User: A tyrosine flanked by two leucines stands out on a helical face of the flagellar protein FliJ from Gammaproteobacteria. How does this 63-residue minibinder sit against that site?

Target: MKRSRRLQTLVRLAGAAERQARLRLAQTSQDLGRKEQQGRLLESYDVEYAAGWIERGRVGLSGADLGRLAAFRASLASTIEIQQEAVRTARTQLARDAGNWSQERNRMRVFGDLVERARDQERRVAERREQRAIDDLRAGGVDTGE

Starting binder: MDYISMLINLLEEFSKDASPKAAKKMKELKKKAKKIKKAGSVDADDIAEPVFKEFFEIYKKDN

Structure prediction before any mutation:
Amino acid sequence: MKRSRRLQTLVRLAGAAERQARLRLAQTSQDLGRKEQQGRLLESYDVEYAAGWIERGRVGLSGADLGRLAAFRASLASTIEIQQEAVRTARTQLARDAGNWSQERNRMRVFGDLVERARDQERRVAERREQRAIDDLRAGGVDTGE
Amino acid sequence: MDYISMLINLLEEFSKDASPKAAKKMKELKKKAKKIKKAGSVDADDIAEPVFKEFFEIYKKDN
């Protein structure tokens, strides 16, 4: 079996690994985007909620109203903090998947180079064999066995 | 300020990333919130507050 054919099997395996790493990276990127959007939504509602209560305060707020405001804002703040940690975790996973994809792309490039070198060597060997065969036929017609 | 509409938006967006169990609870809670909104009560914020607390609890347990 030719070395270039054995190396082509490795290139195909590396190509499949690179494609899977690329698809996973796209998934992780989309997941991060959704988590970031969810965080922005929570933060915008915190602003809207506070603005709504400030406007109601111009006409008067009871102690019970202030208690409801504080409890909602505290729950929303806790939710925002948890979401921010989820975003940080998703960013870490994105970095890992980007690194994995880069490694698989580099492996695929290295194996591709090795296949080309093996094909070039095999072609040169085949060319030398053909040239020797031509030379032997010419020598066979005129005895130059020297 | 429309707290019930805010709650419906939160439930929709967060159910997309939630675990199957939490997503089911969020979808059920969204139906409850839509029912409150359709009723059109002038006290909708007071009626919606327990539903908001339920969302925060579902979210915390899922995270």

Reply: Its helix 1 lies along that tyrosine, Y45, and the target's nearby Q38, L41 and L42, while its helix 3 follows the target from R68 to Q83. Structures and outcomes alike are computed here, not measured in an assay. Each variant is compared with the template, the best design so far.

User: Is the F14S variant an improvement over the template?

Reply: No, it's predicted to be a big step backward. The binder's F14 rests against the target's Q38, L42 and Q83, and with serine there is no reliable bound arrangement. A small polar side chain probably cannot replace the surface the ring buries.

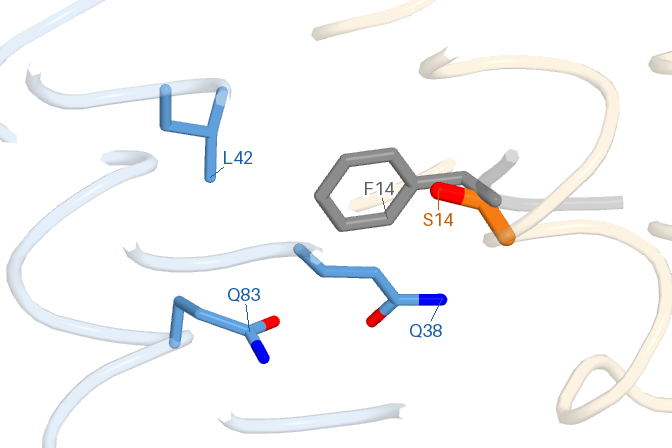
F14S, with the old side chain gray, the new one orange, and target Q38, L42 and Q83 blue. Only one of the repeated predictions is pictured each time, with dashes for its possible hydrogen bonds; only those that persist from model to model count as bonds in the text.

User: Is binding preserved in Y3Q+L10E+E13D?

Reply: No, predicted binding is greatly reduced. In the template, Y3 meets target Y49, L10 meets target L41, L42 and Y45, and E13 meets target Q38 and L41. The variant cannot be placed with confidence. Burying a charge among leucines is a plausible cause, though the mutations aren't separated.

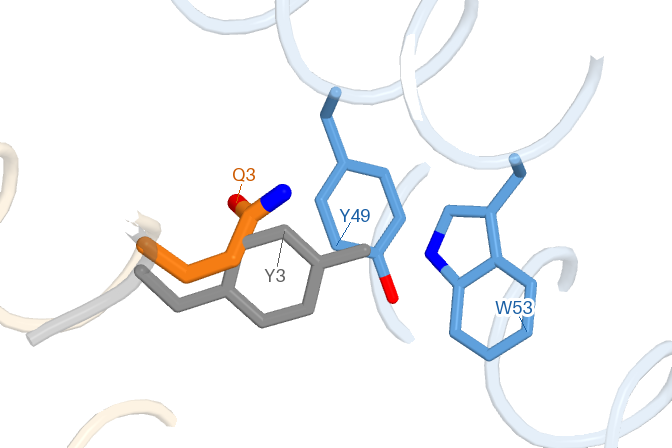
Y3Q near target Y49 and W53, with the variant laid onto the template's pose.

User: If M6Y+N9R+F14Y were made, would it lose grip?

Reply: Yes, its grip is expected to loosen sharply. The binder's M6 and N9 both touch target Y45, N9 with a hydrogen bond, and F14 sits by target L42. All three side chains grow and no convincing complex emerges, which suggests crowding.

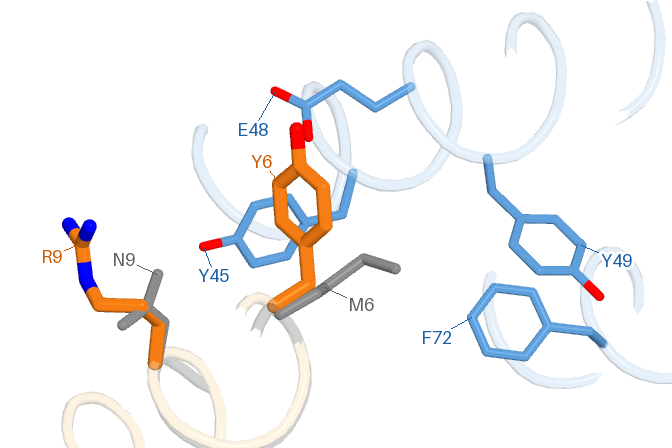
M6Y and N9R superimposed on the template's pose, by target Y45, E48, Y49 and F72.

User: Rate F14L as positive, negative, or null for affinity.

Reply: Negative, by prediction. Leucine keeps the contact with target Q38 but loses L42 and Q83, and a few new contacts elsewhere don't appear to compensate. The position seems to need phenylalanine's reach as well as its hydrophobicity.

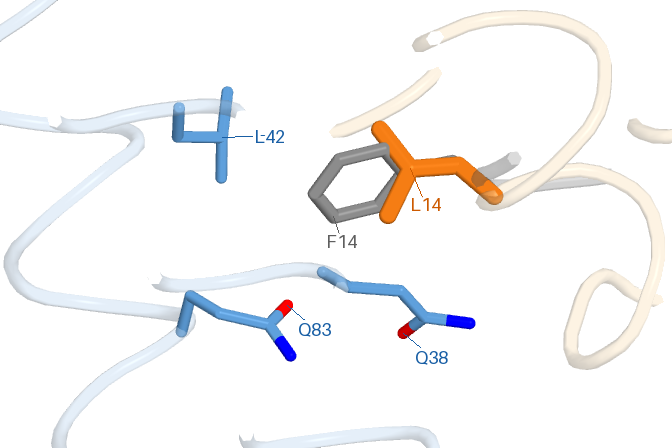
F14L beside target Q38, L42 and Q83.

User: Evaluate the effect of N9W on affinity.

Reply: Computed affinity decreases steeply. The binder's N9 lies against target Y45 and hydrogen-bonds to it, whereas tryptophan leaves the binder's placement uncertain. The bulky indole may not fit beside the tyrosine.

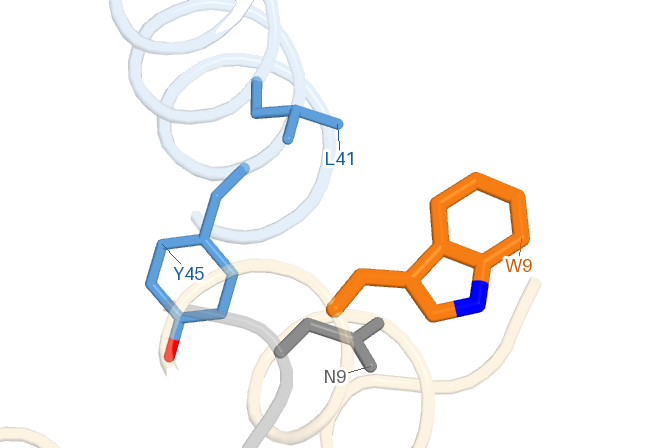
N9W beside target L41 and Y45.

User: How would V51E+E57K+Y59F change the interaction?

Reply: It would weaken it greatly, as modelled. The binder's Y59 touches target T79 and I82 and hydrogen-bonds to Q83, while V51 and E57 make no lasting contact. The variant has no dependable pose, so the contacts can't say whether the lost hydroxyl or the altered charges matter.

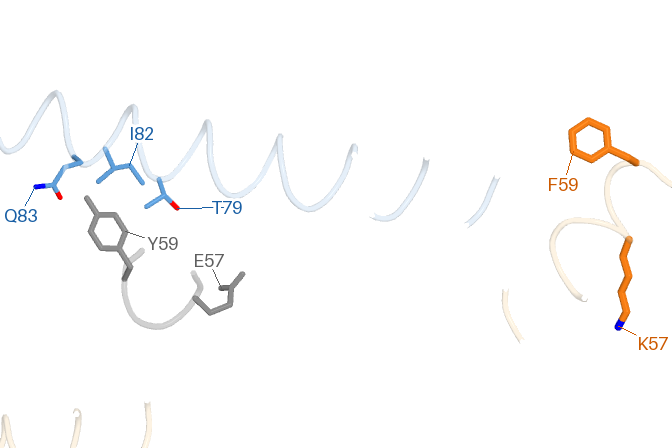
Y59F and E57K overlaid on the template's pose, with target T79, I82 and Q83.

User: Does Y3G+L10Y+F56I improve on the template?

Reply: No, it's a large predicted step backward. Glycine gives up target Y49. The binder's Y10 gains a hydrogen bond to the backbone of target L41 but loses L42. Where F56 spans target F72, S75, L76 and T79, isoleucine reaches only T79. Together, the lost packing probably outweighs the new contacts.

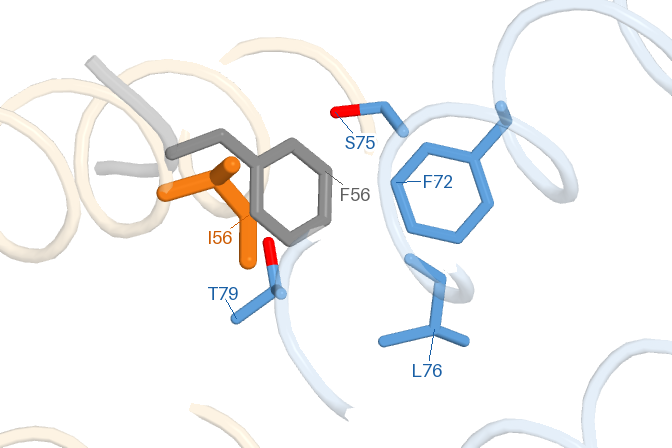
F56I with target F72, S75, L76 and T79.

User: Is binding preserved in E13R+D45H+E49K?

Reply: No, it's much reduced in the prediction. The binder's R13 keeps the glutamate's contacts, and H45 and K49 meet target Y49 and F72, respectively. But K49 puts a positive charge beside target R68, which loses its salt bridges to binder E49 and D46. Repulsion plausibly contributes, though it isn't tested alone.

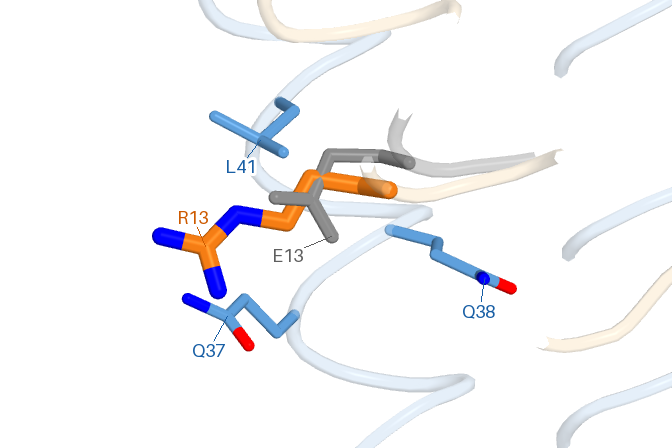
E13R with target Q37, Q38 and L41.

User: Would M1L+Y3K+L10W lose grip on the target?

Reply: Yes, its modelled grip loosens considerably. The binder's residue 1 still only grazes target E48, K3 trades target Y49 for Y45, and W10 keeps the leucine's partners. Tryptophan may fit awkwardly, but the contacts don't explain so large a drop.

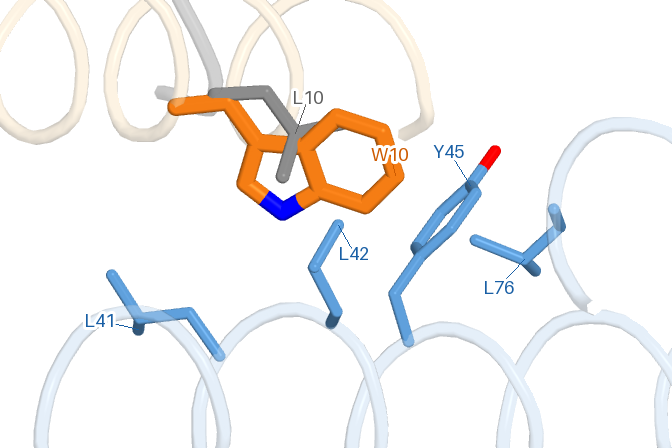
L10W among target L41, L42, Y45 and L76.

User: Is Y3E+E13W+D17E positive, negative, or null for affinity?

Reply: Strongly negative, the prediction says, with no trustworthy pose. The binder loses the ring that meets target Y49, gains bulk near target L41, and lengthens D17, which forms salt bridges with target R34 and K35 close to the like-charged D31. Any of these could be costly.

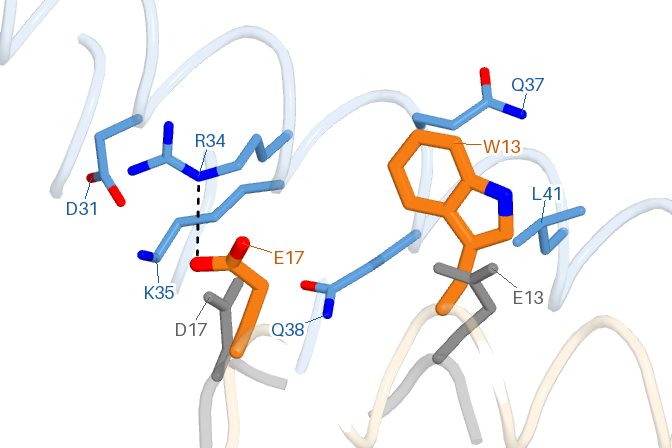
D17E and E13W with target D31, R34, K35, Q37, Q38 and L41.

User: Evaluate the effect of F14A+D17P+K60Q on affinity.

Reply: Predicted affinity decreases sharply, and no clear binding mode remains. Alanine removes the binder's ring from target L42, while proline removes the charge paired with target R34 and K35 and may distort helix 1. The binder's K60 only brushes target I82 to begin with.

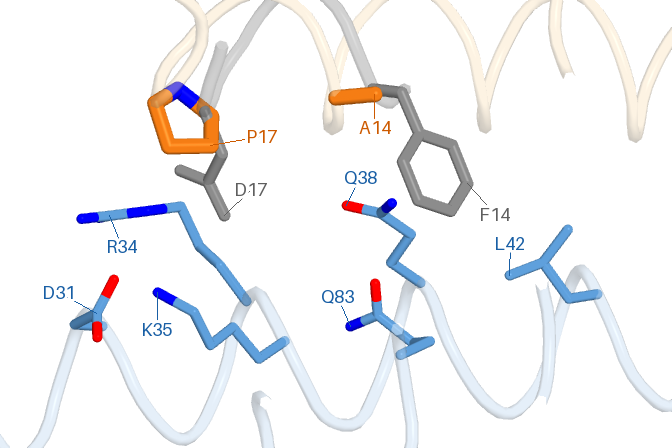
D17P and F14A with target D31, R34, K35, Q38, L42 and Q83.

User: How would Y3T+L10Y+F56A change the interaction?

Reply: It is expected to weaken it severely. The binder sheds the rings facing target Y49 and F72 and puts a larger residue against target L41 and L42. Its position becomes uncertain, perhaps because both contacting helices are disturbed at once.

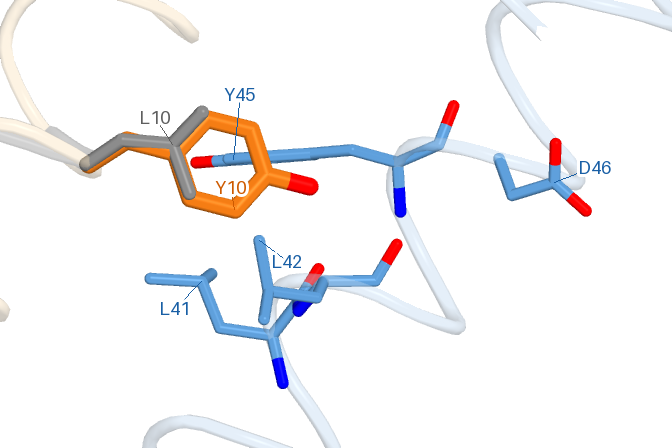
L10Y laid onto the template's pose, near target L41, L42, Y45 and D46.

User: Is E13T+E49D+K60L an improvement?

Reply: No, it's a major computed setback, with no reliable complex. The template's E13 reaches target L41, E49 pairs with target R68, and K60 hardly engages. Shorter side chains at 13 and 49 may miss their partners, even though aspartate keeps the charge.

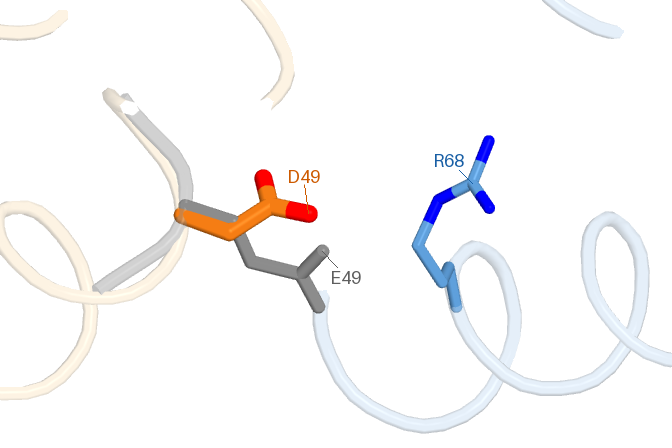
E49D superimposed on the template's pose, near target R68.

User: Is binding preserved in M1V?

Reply: Preserved and improved, by prediction, so this becomes the template. The binder's M1 only skims target E48, whereas valine settles against it. Binder M6 also gains target S44 and binder K53 gains target F72, although D46 loses its salt bridge to target R68. The compact, branched residue may let the binder seat more closely.

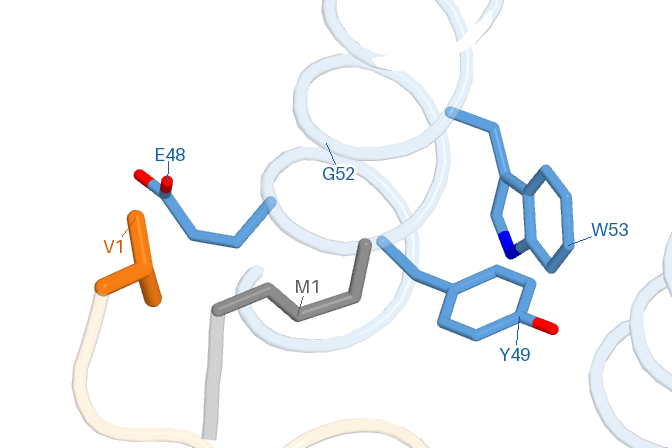
M1V with target E48, Y49, G52 and W53.

User: If Y3R+F14P+K60Y were added to that template, would it lose grip?

Reply: Yes, its predicted grip loosens greatly. The binder's R3 keeps the tyrosine's neighbours without its hydrogen bond, and Y60 gains hydrogen bonds to target Q38 and Q83. However, P14 loses target L42 and Q83, and binder E13 lets go of target Q38 and L41, as might happen if proline distorts helix 1.

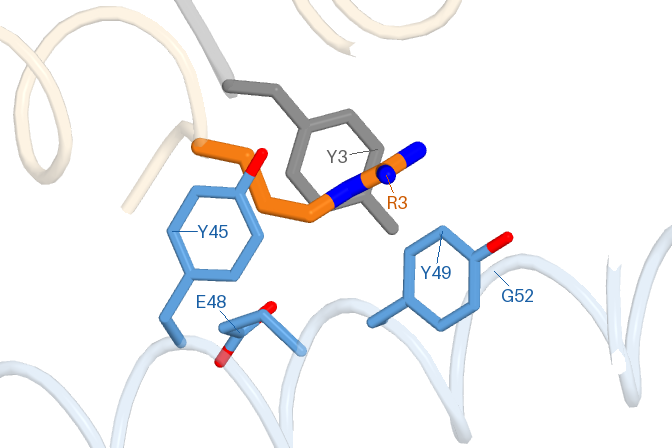
Y3R with target Y45, E48, Y49 and G52.

User: Rate F14M+F56H+Y59Q as positive, negative, or null.

Reply: Negative for predicted affinity. The binder's M14 retains only target Q38, H56 loses target F72 and L76, and Q59 loses target Q83. Both new polar residues hydrogen-bond to target T79, which apparently doesn't make up for the lost hydrophobic contact.

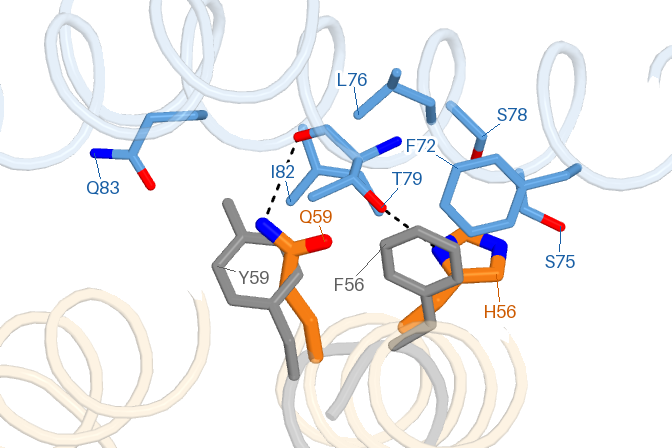
F56H and Y59Q with target F72, S75, L76, S78, T79, I82 and Q83.

User: Evaluate the effect of D17E+F56Y+K60R on affinity.

Reply: Modelled affinity falls a long way, and the bound arrangement is unresolved. The template's D17 pairs with target R34 and K35, F56 nestles by target F72 and L76, and K60 is peripheral. A hydroxyl at 56 might be hard to bury, but none of these conservative mutations is isolated.

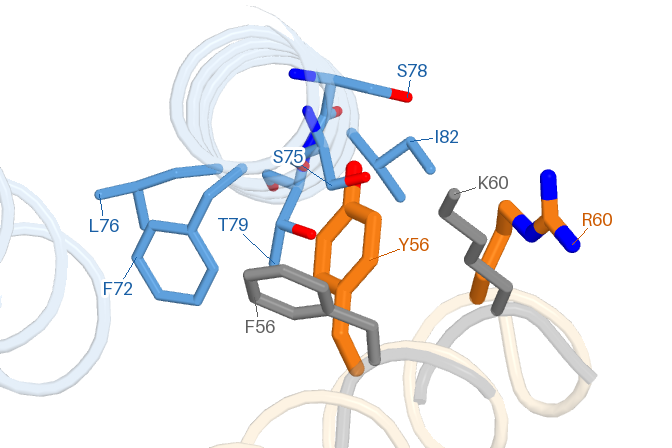
F56Y and K60R overlaid on the template's pose, with target F72, S75, L76, S78, T79 and I82.

User: How would Y3K+V51L+Y59F change the interaction?

Reply: It is predicted to strengthen it, and all three mutations join the template. The binder's K3 loses target Y49 and a backbone hydrogen bond but stays against Y45 and E48, whose acidity may suit lysine. F59 keeps target T79 and I82 without the bonds to Q83, and L51 has no steady partner on the target. Binder E13 now reaches target Q37, and K60 hydrogen-bonds to target S75. No one mutation can take the credit, and Y3K and Y59F each appear in a much poorer variant too.

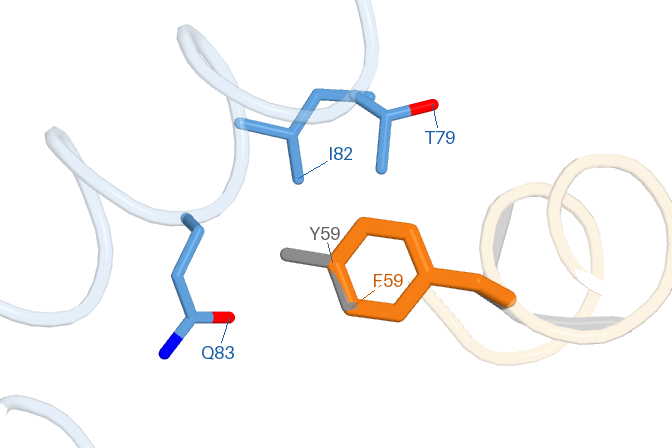
Y59F with target T79, I82 and Q83.

User: Which design comes out best overall?

Reply: The one carrying M1V+Y3K+V51L+Y59F, which is predicted to bind far better than the start and has a confidently modelled interface.

Final binder: VDKISMLINLLEEFSKDASPKAAKKMKELKKKAKKIKKAGSVDADDIAEPLFKEFFEIFKKDN

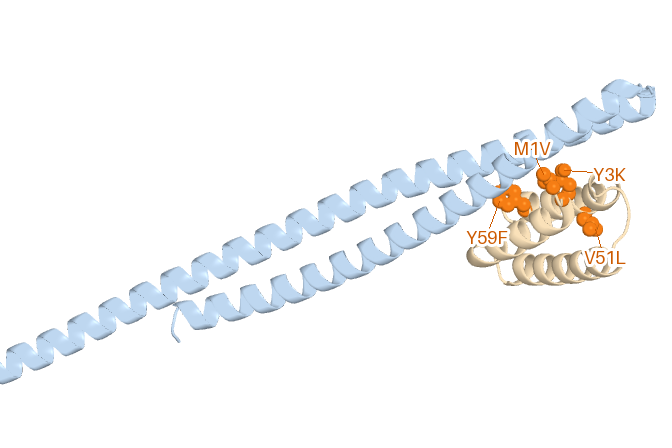
The final complex, with the target pale blue, the binder pale orange, and side chains that differ from the start as orange spheres.

User: What does this target want from a binder?

Reply: The predictions favor a hydrophobic centre with carefully matched side chains. On binder helix 1, that means M6 against target Y45, and L10 and F14 against target L42. Phenylalanine at 14 has the clearest support, since serine and leucine each do worse as single mutations. On helix 3, it means phenylalanines at 52, 56 and 59, covering target Y45, F72, L76, T79 and I82.

Around that centre, they favor acidic binder residues facing the target's basic ones: D17 for R34 and K35, D46 for R56, and E49 for R68. Valine helps at binder position 1, while K3, L51 and F59 are supported only as a set.

They argue against shrinking the binder's F14 or putting tryptophan at 9. Less certainly, because the evidence comes from combined mutations, they also favor avoiding charge or large rings at 10, proline in helix 1, a positive charge at 49, and smaller or more polar replacements for F56.